# Side-chain swaps in a nanobody against HypA

The target is hydrogenase maturation factor HypA from unclassified Elusimicrobiota.

Target sequence: MHEWALAQSVIKTAVEHAAAGRLKKLKETGVAFGELQGIDKEIFVFALEELRKQFPAAAACRFRISKEPAAFLCKVCAHKFSLKALRKTADEAEFIHFIPEMAHTFLKCPACESPDFEITAGRGVHITHIKGDR

Starting nanobody: EVQLVESGGGLVQPGGSLTLSCAASGFTFSSYEMAWYRQAPGKKRELVAGIDPSGEPIYMDSVKGRFTISRDNAKNSVYLQMNSLRAEDTAVYYCARLSRSPRRGKFSAHWGQGTLVTVSS

In silico complex, binder last:
């Protein structure tokens, strides 16, 4: 139920932000879904739609899902690169089961070929905005 | 044919306990996320608790600490232990199988027929 726990956390956070901003009802909540997020997006969306019914402030809230691109930084040469650039350095067979935590096992910086790089964006889910009525 | 049969509902006093059971058949039970939903009169059906194939649960805040969901893959069964029951827990409780829809790839629920829980003095 990882997708459901995450969706519950997103809705709770949105309701808390609405309360802090003196909004009575949420009309829209933007959610950025990281490109490397290992959960099922469709389960996450289904969970958001089911869970919002149980929060009065969010009952009519529209969720707008956007993608946060993955970003990487090489620790050796400081090259910044995308998931597309990383895929060009890997065998396609090795990429079939990409797991972010295992990226250093068979993937390399496209500039210097070092396996010593870090993920700087695209791992998580976060709220980008809220809109509502006072 | 997918079948979900709920049982264990009844009349109980506030503060009391009930255990709901759901017998599942017609699919590979151990592979699916399962859930309990409820629908009170005049209200929308709402999630109560869910449990994944590994046994990891999630609870709605309204029942957390009072209800426990569990599953027995050997018996193709899902359970809901309900403690410290309140009048607002009065509802028809539904067992649900959660799965991806083949047509559009969307996640959806398949429902049982429900079992009535009434919490009243």
């Amino acid at each position: 139920m990882h997708e459901w726990a995450l969706a519950q956390s997103v809705i709770k956070t949105a309701v808390e932000h609405a309360a802090a901003g003196r909004l009575k009802k949420l009309k829209e909540t933007g959610v950025a879904f990281g490109e490397l997020q290992g959960i099922d997006k469709e389960i996450f969306v289904f969970a958001l739609e089911e869970l919002r019914k149980q929060f009065p402030a969010a009952a009519a809230c529209r969720f707008r899902i956007s993608k946060e691109p993955a970003a990487f930084l090489c620790k050796v040469c400081a090259h910044k690169f995308s998931l597309k650039a990383l895929r060009k350095t890997a065998d396609e067979a090795e990429f079939i089961h990409f797991i972010p935590e295992m990226a250093h096992t068979f993937l390399k910086c496209p500039a210097c070929e070092s396996p010593d790089f870090e993920i700087t964006a695209g791992r998580g889910v976060h709220i980008t905005h809220i809109k509502g009525d006072r | 044919e997918v079948q979900l049969v709920e049982s264990g509902g009844g009349l109980v006093q506030p503060g009391g306990s009930l255990t709901l059971s759901c017998a599942a058949s017609g699919f590979t039970f151990s592979s699916y996320e399962m859930a309990w939903y409820r629908q009170a009169p005049g209200k929308k059906r709402e999630l109560v608790a869910g449990i994944d194939p590994s046994g990891e649960p999630i609870y709605m805040d309204s029942v957390k600490g009072r209800f426990t969901i569990s599953r027995d893959n050997a018996k193709n069964s899902v359970y809901l232990q309900m403690n410290s029951l309140r009048a607002e827990d009065t509802a028809v409780y539904y067992c649900a199988r959660l799965s991806r829809s083949p047509r559009r790839g969307k996640f959806s629920a398949h429902w049982g027929q429900g079992t009535l829980v009434t919490v009243s003095s």

All structures and binding effects described here come from computation, not from measurement.

## CDR2 and the target's N-terminus

The binder's D52, in CDR2, rests against the target's M1 and hydrogen-bonds to its backbone. What does the swap D52M do to the starting design?

Predicted binding is weaker, and the variant has no reliable pose from which to read contacts. Methionine offers hydrophobic surface, but probably cannot replace the carboxylate's hydrogen bond. The starting design remains the running best.

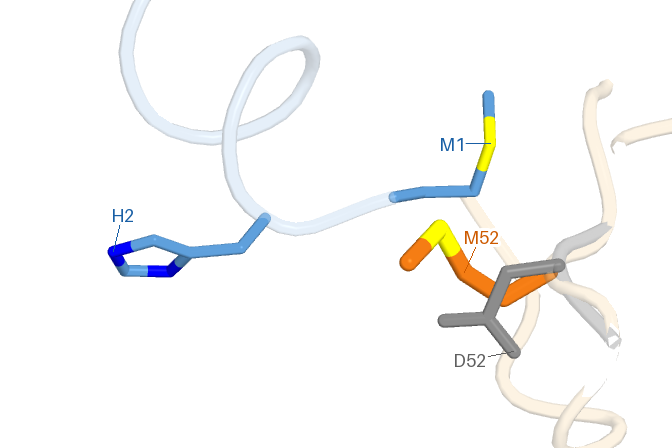
D52M laid onto the earlier design's pose, with the old side chain in gray, the new one in orange, and target residues M1 and H2 in blue. In every panel, a dashed line is a polar contact in that particular model; the discussion ignores those that don't recur across predictions.

The binder's G50 has no side chain and only grazes the target's M1. How does G50D fare?

It comes out behind in the prediction and is dropped. Its placement is uncertain, but a charge near the target's nonpolar M1 and W4 might lose contact with water without finding a partner.

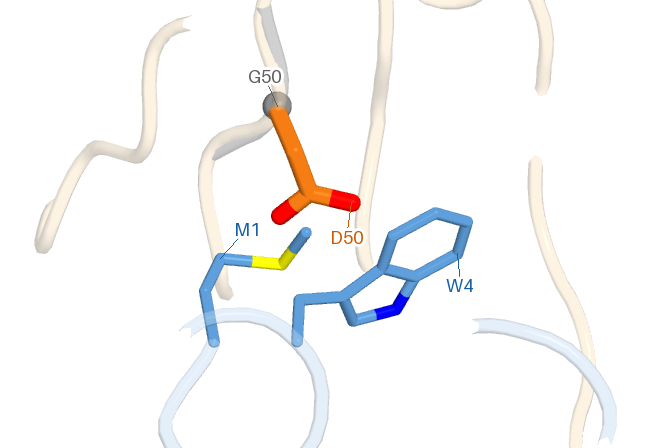
G50D laid onto the earlier design's pose, with target residues M1 and W4.

The binder's I58 nestles against the target's M1, W4 and A5. What follows from I58D?

Predicted affinity is lower, so isoleucine stays. No dependable pose emerges. The likely cost is that a short, charged side chain covers this hydrophobic patch poorly.

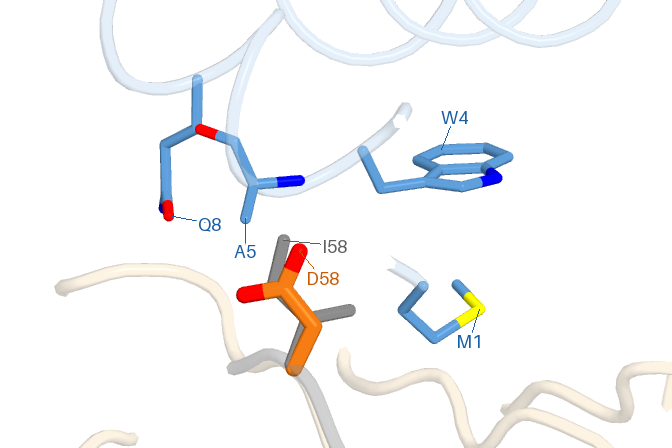
I58D laid onto the earlier design's pose, with target residues M1, W4, A5 and Q8.

The binder's G50 and E56 each make only glancing contact with the target's M1. What if G50H and E56D are made together?

Predicted binding is about the same, and neither swap is kept. The pose shifts: H50 lies against the target's W4 and hydrogen-bonds to it, while D56 meets the target's H2. The binder's D52 now touches and hydrogen-bonds to H2, and its I58 reaches the target's L51. In exchange, D52 loses its bond to the M1 backbone, and the binder's E33 and L47 come away from M1 and W4, respectively. Gains and losses plausibly cancel.

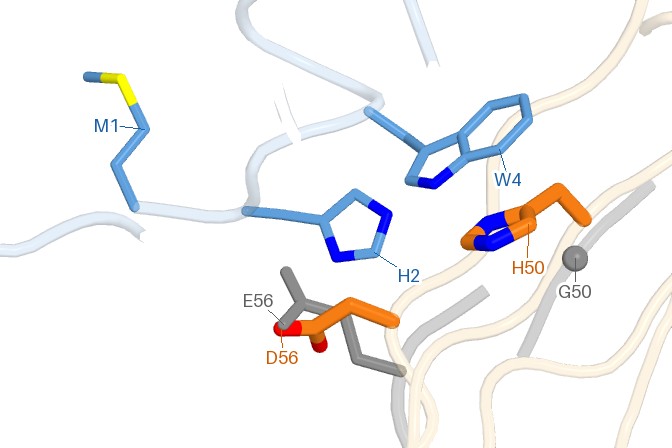
G50H and E56D with target residues M1, H2 and W4.

The binder's Y59 makes a backbone hydrogen bond with the target's Q8. Does Y59R change the prediction?

The variant comes out about level with the running best, which stands. R59 only brushes Q8, while the binder's E33 gains a hydrogen bond to the target's W4. One bond may offset the other, and the tyrosine ring itself appears dispensable.

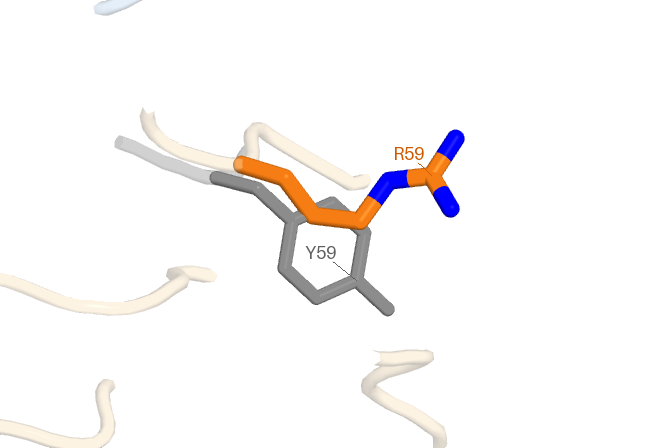
Y59R, with no target residue near enough to be drawn.

Threonine branches as isoleucine does, but is smaller and carries a hydroxyl. How does I58T fare where the binder's isoleucine covers the target's M1, W4 and A5?

This variant is predicted to bind worse and is set aside. Its contacts cannot be assigned with confidence, but together with I58D it suggests that the position needs nonpolar bulk, and that branching alone is not enough.

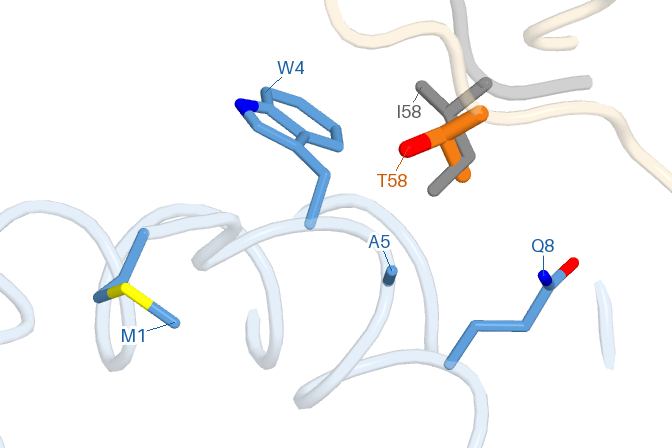
I58T with target residues M1, W4, A5 and Q8.

This round returns to the binder's D52, which touches the target's M1 and bonds to its backbone. What comes of D52I?

The swap comes out behind in the prediction, without a trustworthy pose, and aspartate stays. Two differently shaped hydrophobic residues have now fallen short here, which points to the polar bond as the useful feature.

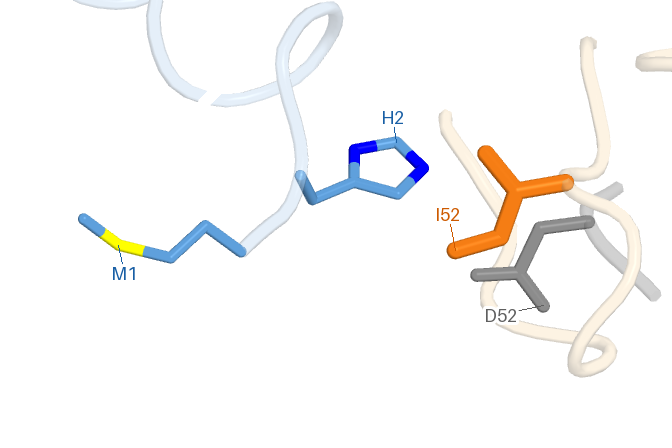
D52I with target residues M1 and H2.

G50Y and E56I put an aromatic ring and a hydrophobic branch at two binder positions that only skim the target's M1. What is their joint effect?

Predicted binding is weaker, and both are discarded. The variant cannot be placed reliably. Tyrosine might crowd the interface, or the loss of glutamate might matter, and this round cannot separate the two.

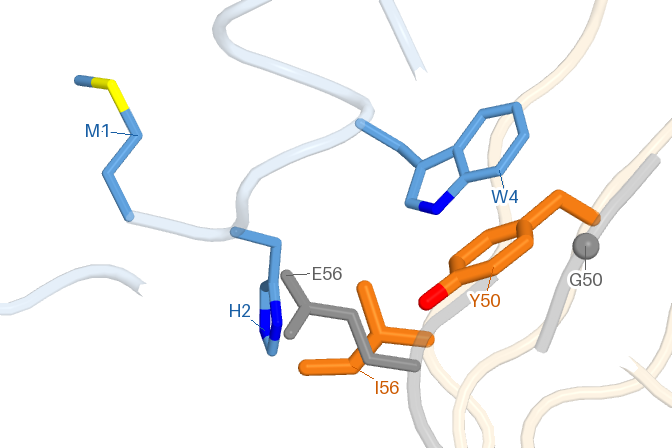
G50Y and E56I with target residues M1, H2 and W4.

What about G50L alone, which gives a nonpolar side chain to the binder position that scarcely reaches the target's M1?

Predicted affinity is essentially unchanged, so glycine stays. L50 settles against the target's W4, and the binder's Y37 and R100 gain contact with the target's E50 and I43, respectively. However, the binder's E33 leaves M1, and its L47 loses both its contact with W4 and its backbone hydrogen bond with the target's Q54. Leucine seems to fit only by trading away existing contacts.

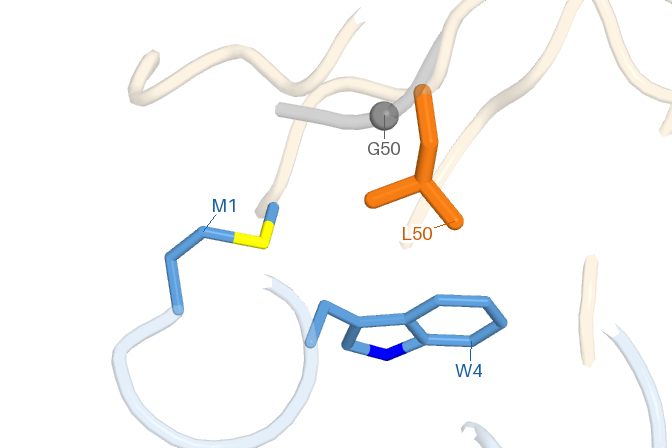
G50L with target residues M1 and W4.

## CDR2 and CDR3 across the interface

The binder's P57, in CDR2, has no steady contact with the target, and its S108, in CDR3, just brushes the target's F46. How do P57T and S108Y fare together?

The pair comes out ahead in the prediction and is carried forward as the running best. T57 only grazes the target's M1, and Y108 still only brushes F46, so their own contacts explain little. Elsewhere, the binder's Y37 gains packing against the target's E50, and its E56 gains a hydrogen bond to the target's H2. The loops may have adjusted, but neither swap can be credited alone.

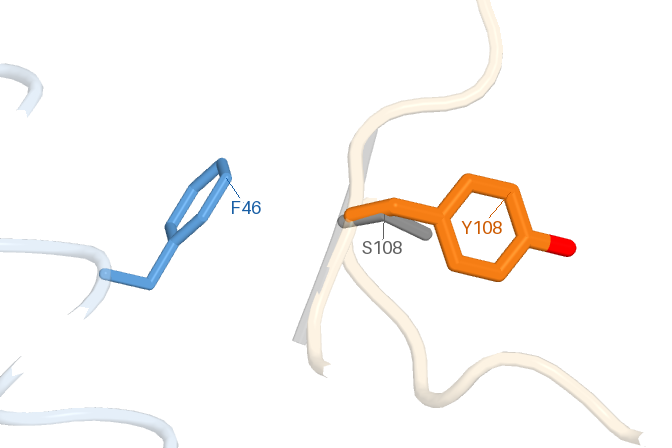
S108Y with target residue F46.

The binder's I58 now lies against the target's M1, W4, Q8 and L51, while its Y59 keeps the backbone hydrogen bond with Q8. What do I58V and Y59L do?

Predicted affinity is lower than for the new running best, and the pair is dropped. There is no dependable pose to inspect. Valine's smaller surface would fit the earlier results at position 58, although Y59L may share the blame.

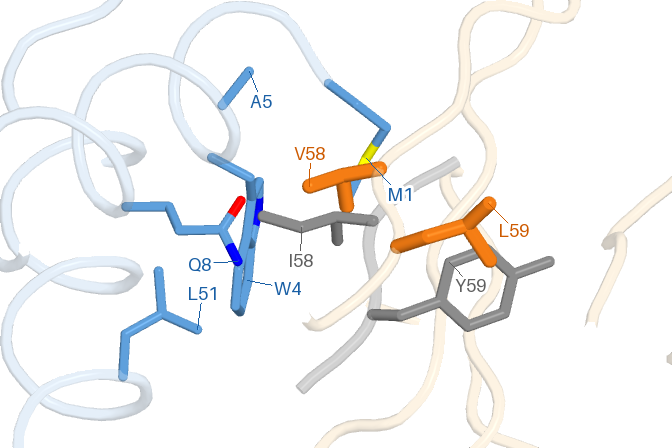
I58V and Y59L with target residues M1, W4, A5, Q8 and L51.

In CDR3, the binder's R100 forms a salt bridge with the target's D40 and leans on the target's E42, which the binder's K106 touches lightly. What happens with R100Y and K106R?

The variant is predicted to bind worse, its pose is uncertain, and neither swap is kept. K106R preserves a positive charge, whereas R100Y removes one from an acidic patch. The lost salt bridge is therefore the likelier cause, though it is not tested alone.

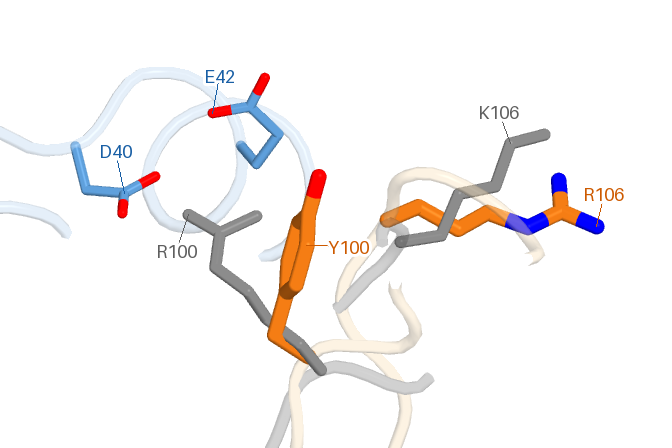
R100Y and K106R with target residues D40 and E42.

In the running best, the binder's E56 rests against the target's H2 and hydrogen-bonds to it. What does E56I do by itself?

Predicted binding is weaker, so glutamate stays. I56 loses the hold on H2 and merely skims the target's M1. A polar, acidic side chain probably suits the neighbourhood of this histidine and the target's amino terminus better than a hydrocarbon does.

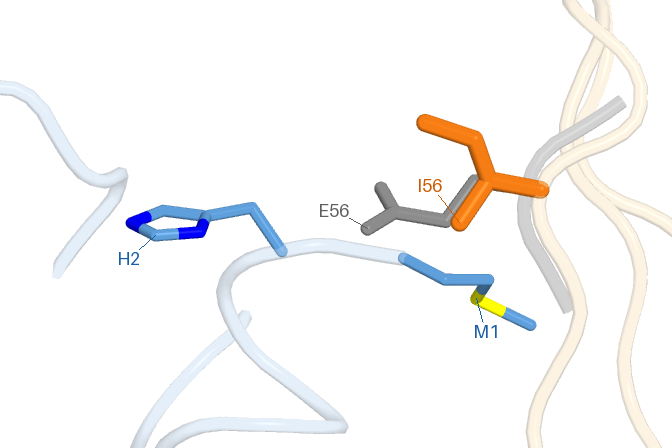
E56I with target residues M1 and H2.

D52E keeps the charge and adds one methylene where the binder's aspartate touches the target's M1 and bonds to its backbone. How does it compare?

It comes out far behind in the prediction and is rejected. With no reliable pose, the reason is a guess, but the longer side chain may carry the carboxylate past its partner. Charge alone does not appear to satisfy position 52.

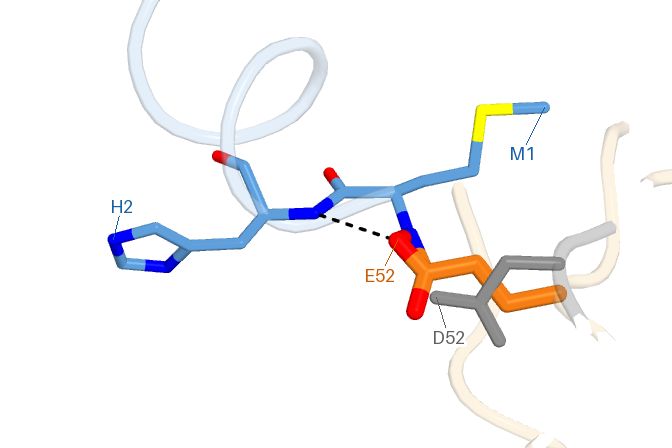
D52E with target residues M1 and H2.

The binder's F107, in CDR3, sits against the target's I43 and F46. What does adding a hydroxyl through F107Y do?

Predicted affinity is higher, and Y107 joins T57 and Y108 in the running best. The ring lies against the same two target residues, so the contacts do not explain the gain. Possibly the hydroxyl suits a partly polar edge of the patch while the ring preserves the hydrophobic fit.

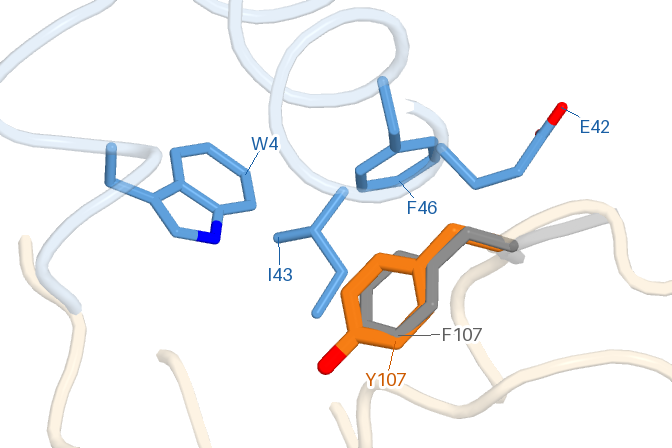
F107Y with target residues W4, E42, I43 and F46.

The binder's E56 still hydrogen-bonds to the target's H2. What if E56D shortens it?

Predicted binding hardly changes, and the running best keeps glutamate. D56 loses the bond and only grazes the target's M1, much as isoleucine does. Since aspartate holds level where isoleucine falls behind, charge or polarity may matter more here than that particular bond.

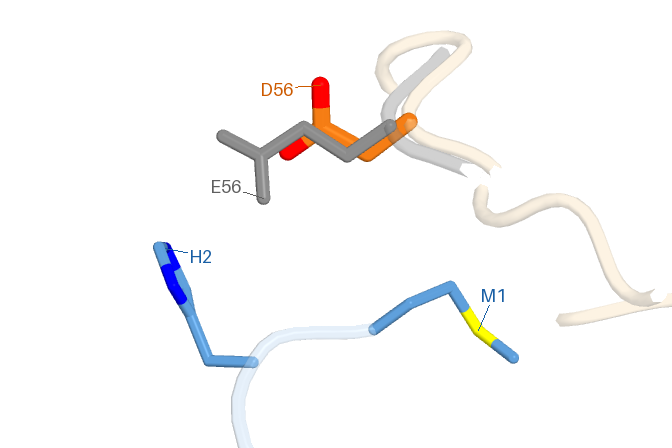
E56D with target residues M1 and H2.

The binder's G50 makes faint contact with the target's M1, while its I58 covers the target's M1, W4 and Q8. What results from G50F with I58Q?

Predicted binding is far weaker, no credible pose emerges, and both swaps are dropped. A polar glutamine may cover the hydrophobic patch poorly, and phenylalanine may crowd W4. Their shares of the loss cannot be separated.

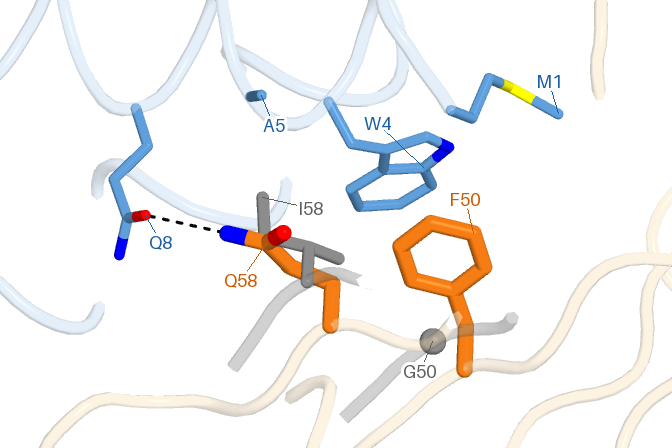
I58Q and G50F with target residues M1, W4, A5 and Q8.

The binder's S99, in CDR3, makes no lasting contact with the target. What does removing its side chain with S99G do?

The variant is predicted to bind better and becomes the running best. G99 has no steady contact either, but other binder residues change theirs. R100 adds a salt bridge with the target's E42, and Y107 gains a hydrogen bond to the target's W4 and a backbone hydrogen bond with E42. Meanwhile, the binder's E33 loses a hydrogen bond to W4, and its Y37 loses packing against the target's E50. Glycine's backbone freedom may let CDR3 settle more favorably.

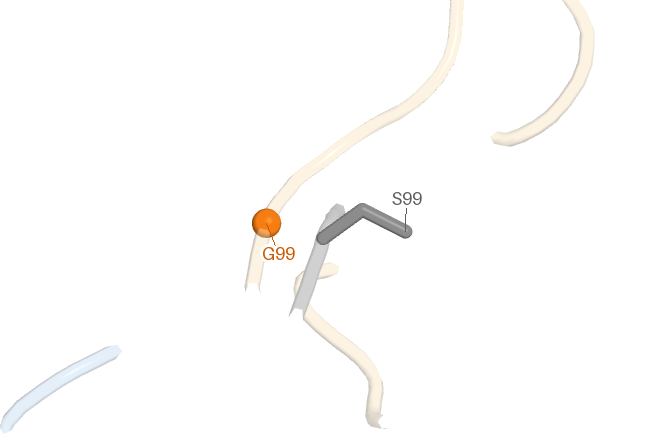
S99G, with no target residue near enough to be drawn.

## The whole interface

The overall best design carries P57T, S99G, F107Y and S108Y. It is predicted to bind far better than the start, and its modelled interface is moderately confident.

Final nanobody: EVQLVESGGGLVQPGGSLTLSCAASGFTFSSYEMAWYRQAPGKKRELVAGIDPSGETIYMDSVKGRFTISRDNAKNSVYLQMNSLRAEDTAVYYCARLGRSPRRGKYYAHWGQGTLVTVSS

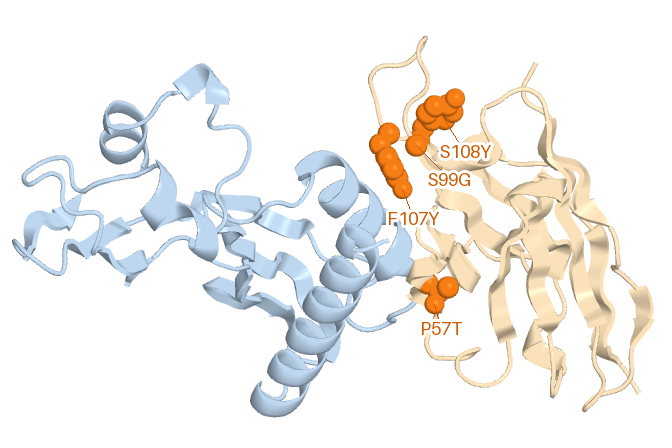
The whole final complex, with the target in pale blue, the binder in pale orange, and side chains that differ from the start as orange spheres.

At the target's N-terminus, the predictions favor closely fitted polar contacts beside a hydrophobic cover. Binder position 52 prefers aspartate, bonded to the backbone of the target's M1. Position 58 prefers isoleucine over the target's M1, W4 and Q8, and position 56 accepts either acidic residue near the target's H2.

In CDR3, they favor arginine at 100, paired with the target's D40 and E42, and tyrosine at 107, with its ring on the target's I43 and F46 and a hydrogen bond to W4. Glycine at 99 and the T57 and Y108 pair seem to help indirectly.

Other modelled contacts are never tested by a swap. The binder's L47 and L98 lie against the target's W4, its Y37 hydrogen-bonds to the target's E50, and its D61 forms a salt bridge with the target's K12.

The predictions argue against a longer or hydrophobic residue at binder position 52, a smaller or polar one at 58, isoleucine at 56, and probably loss of the positive charge at 100. Position 50 can stay glycine: leucine and histidine variants only draw level, aspartate comes out behind, and so do tyrosine and phenylalanine, though those two are tried only alongside other swaps.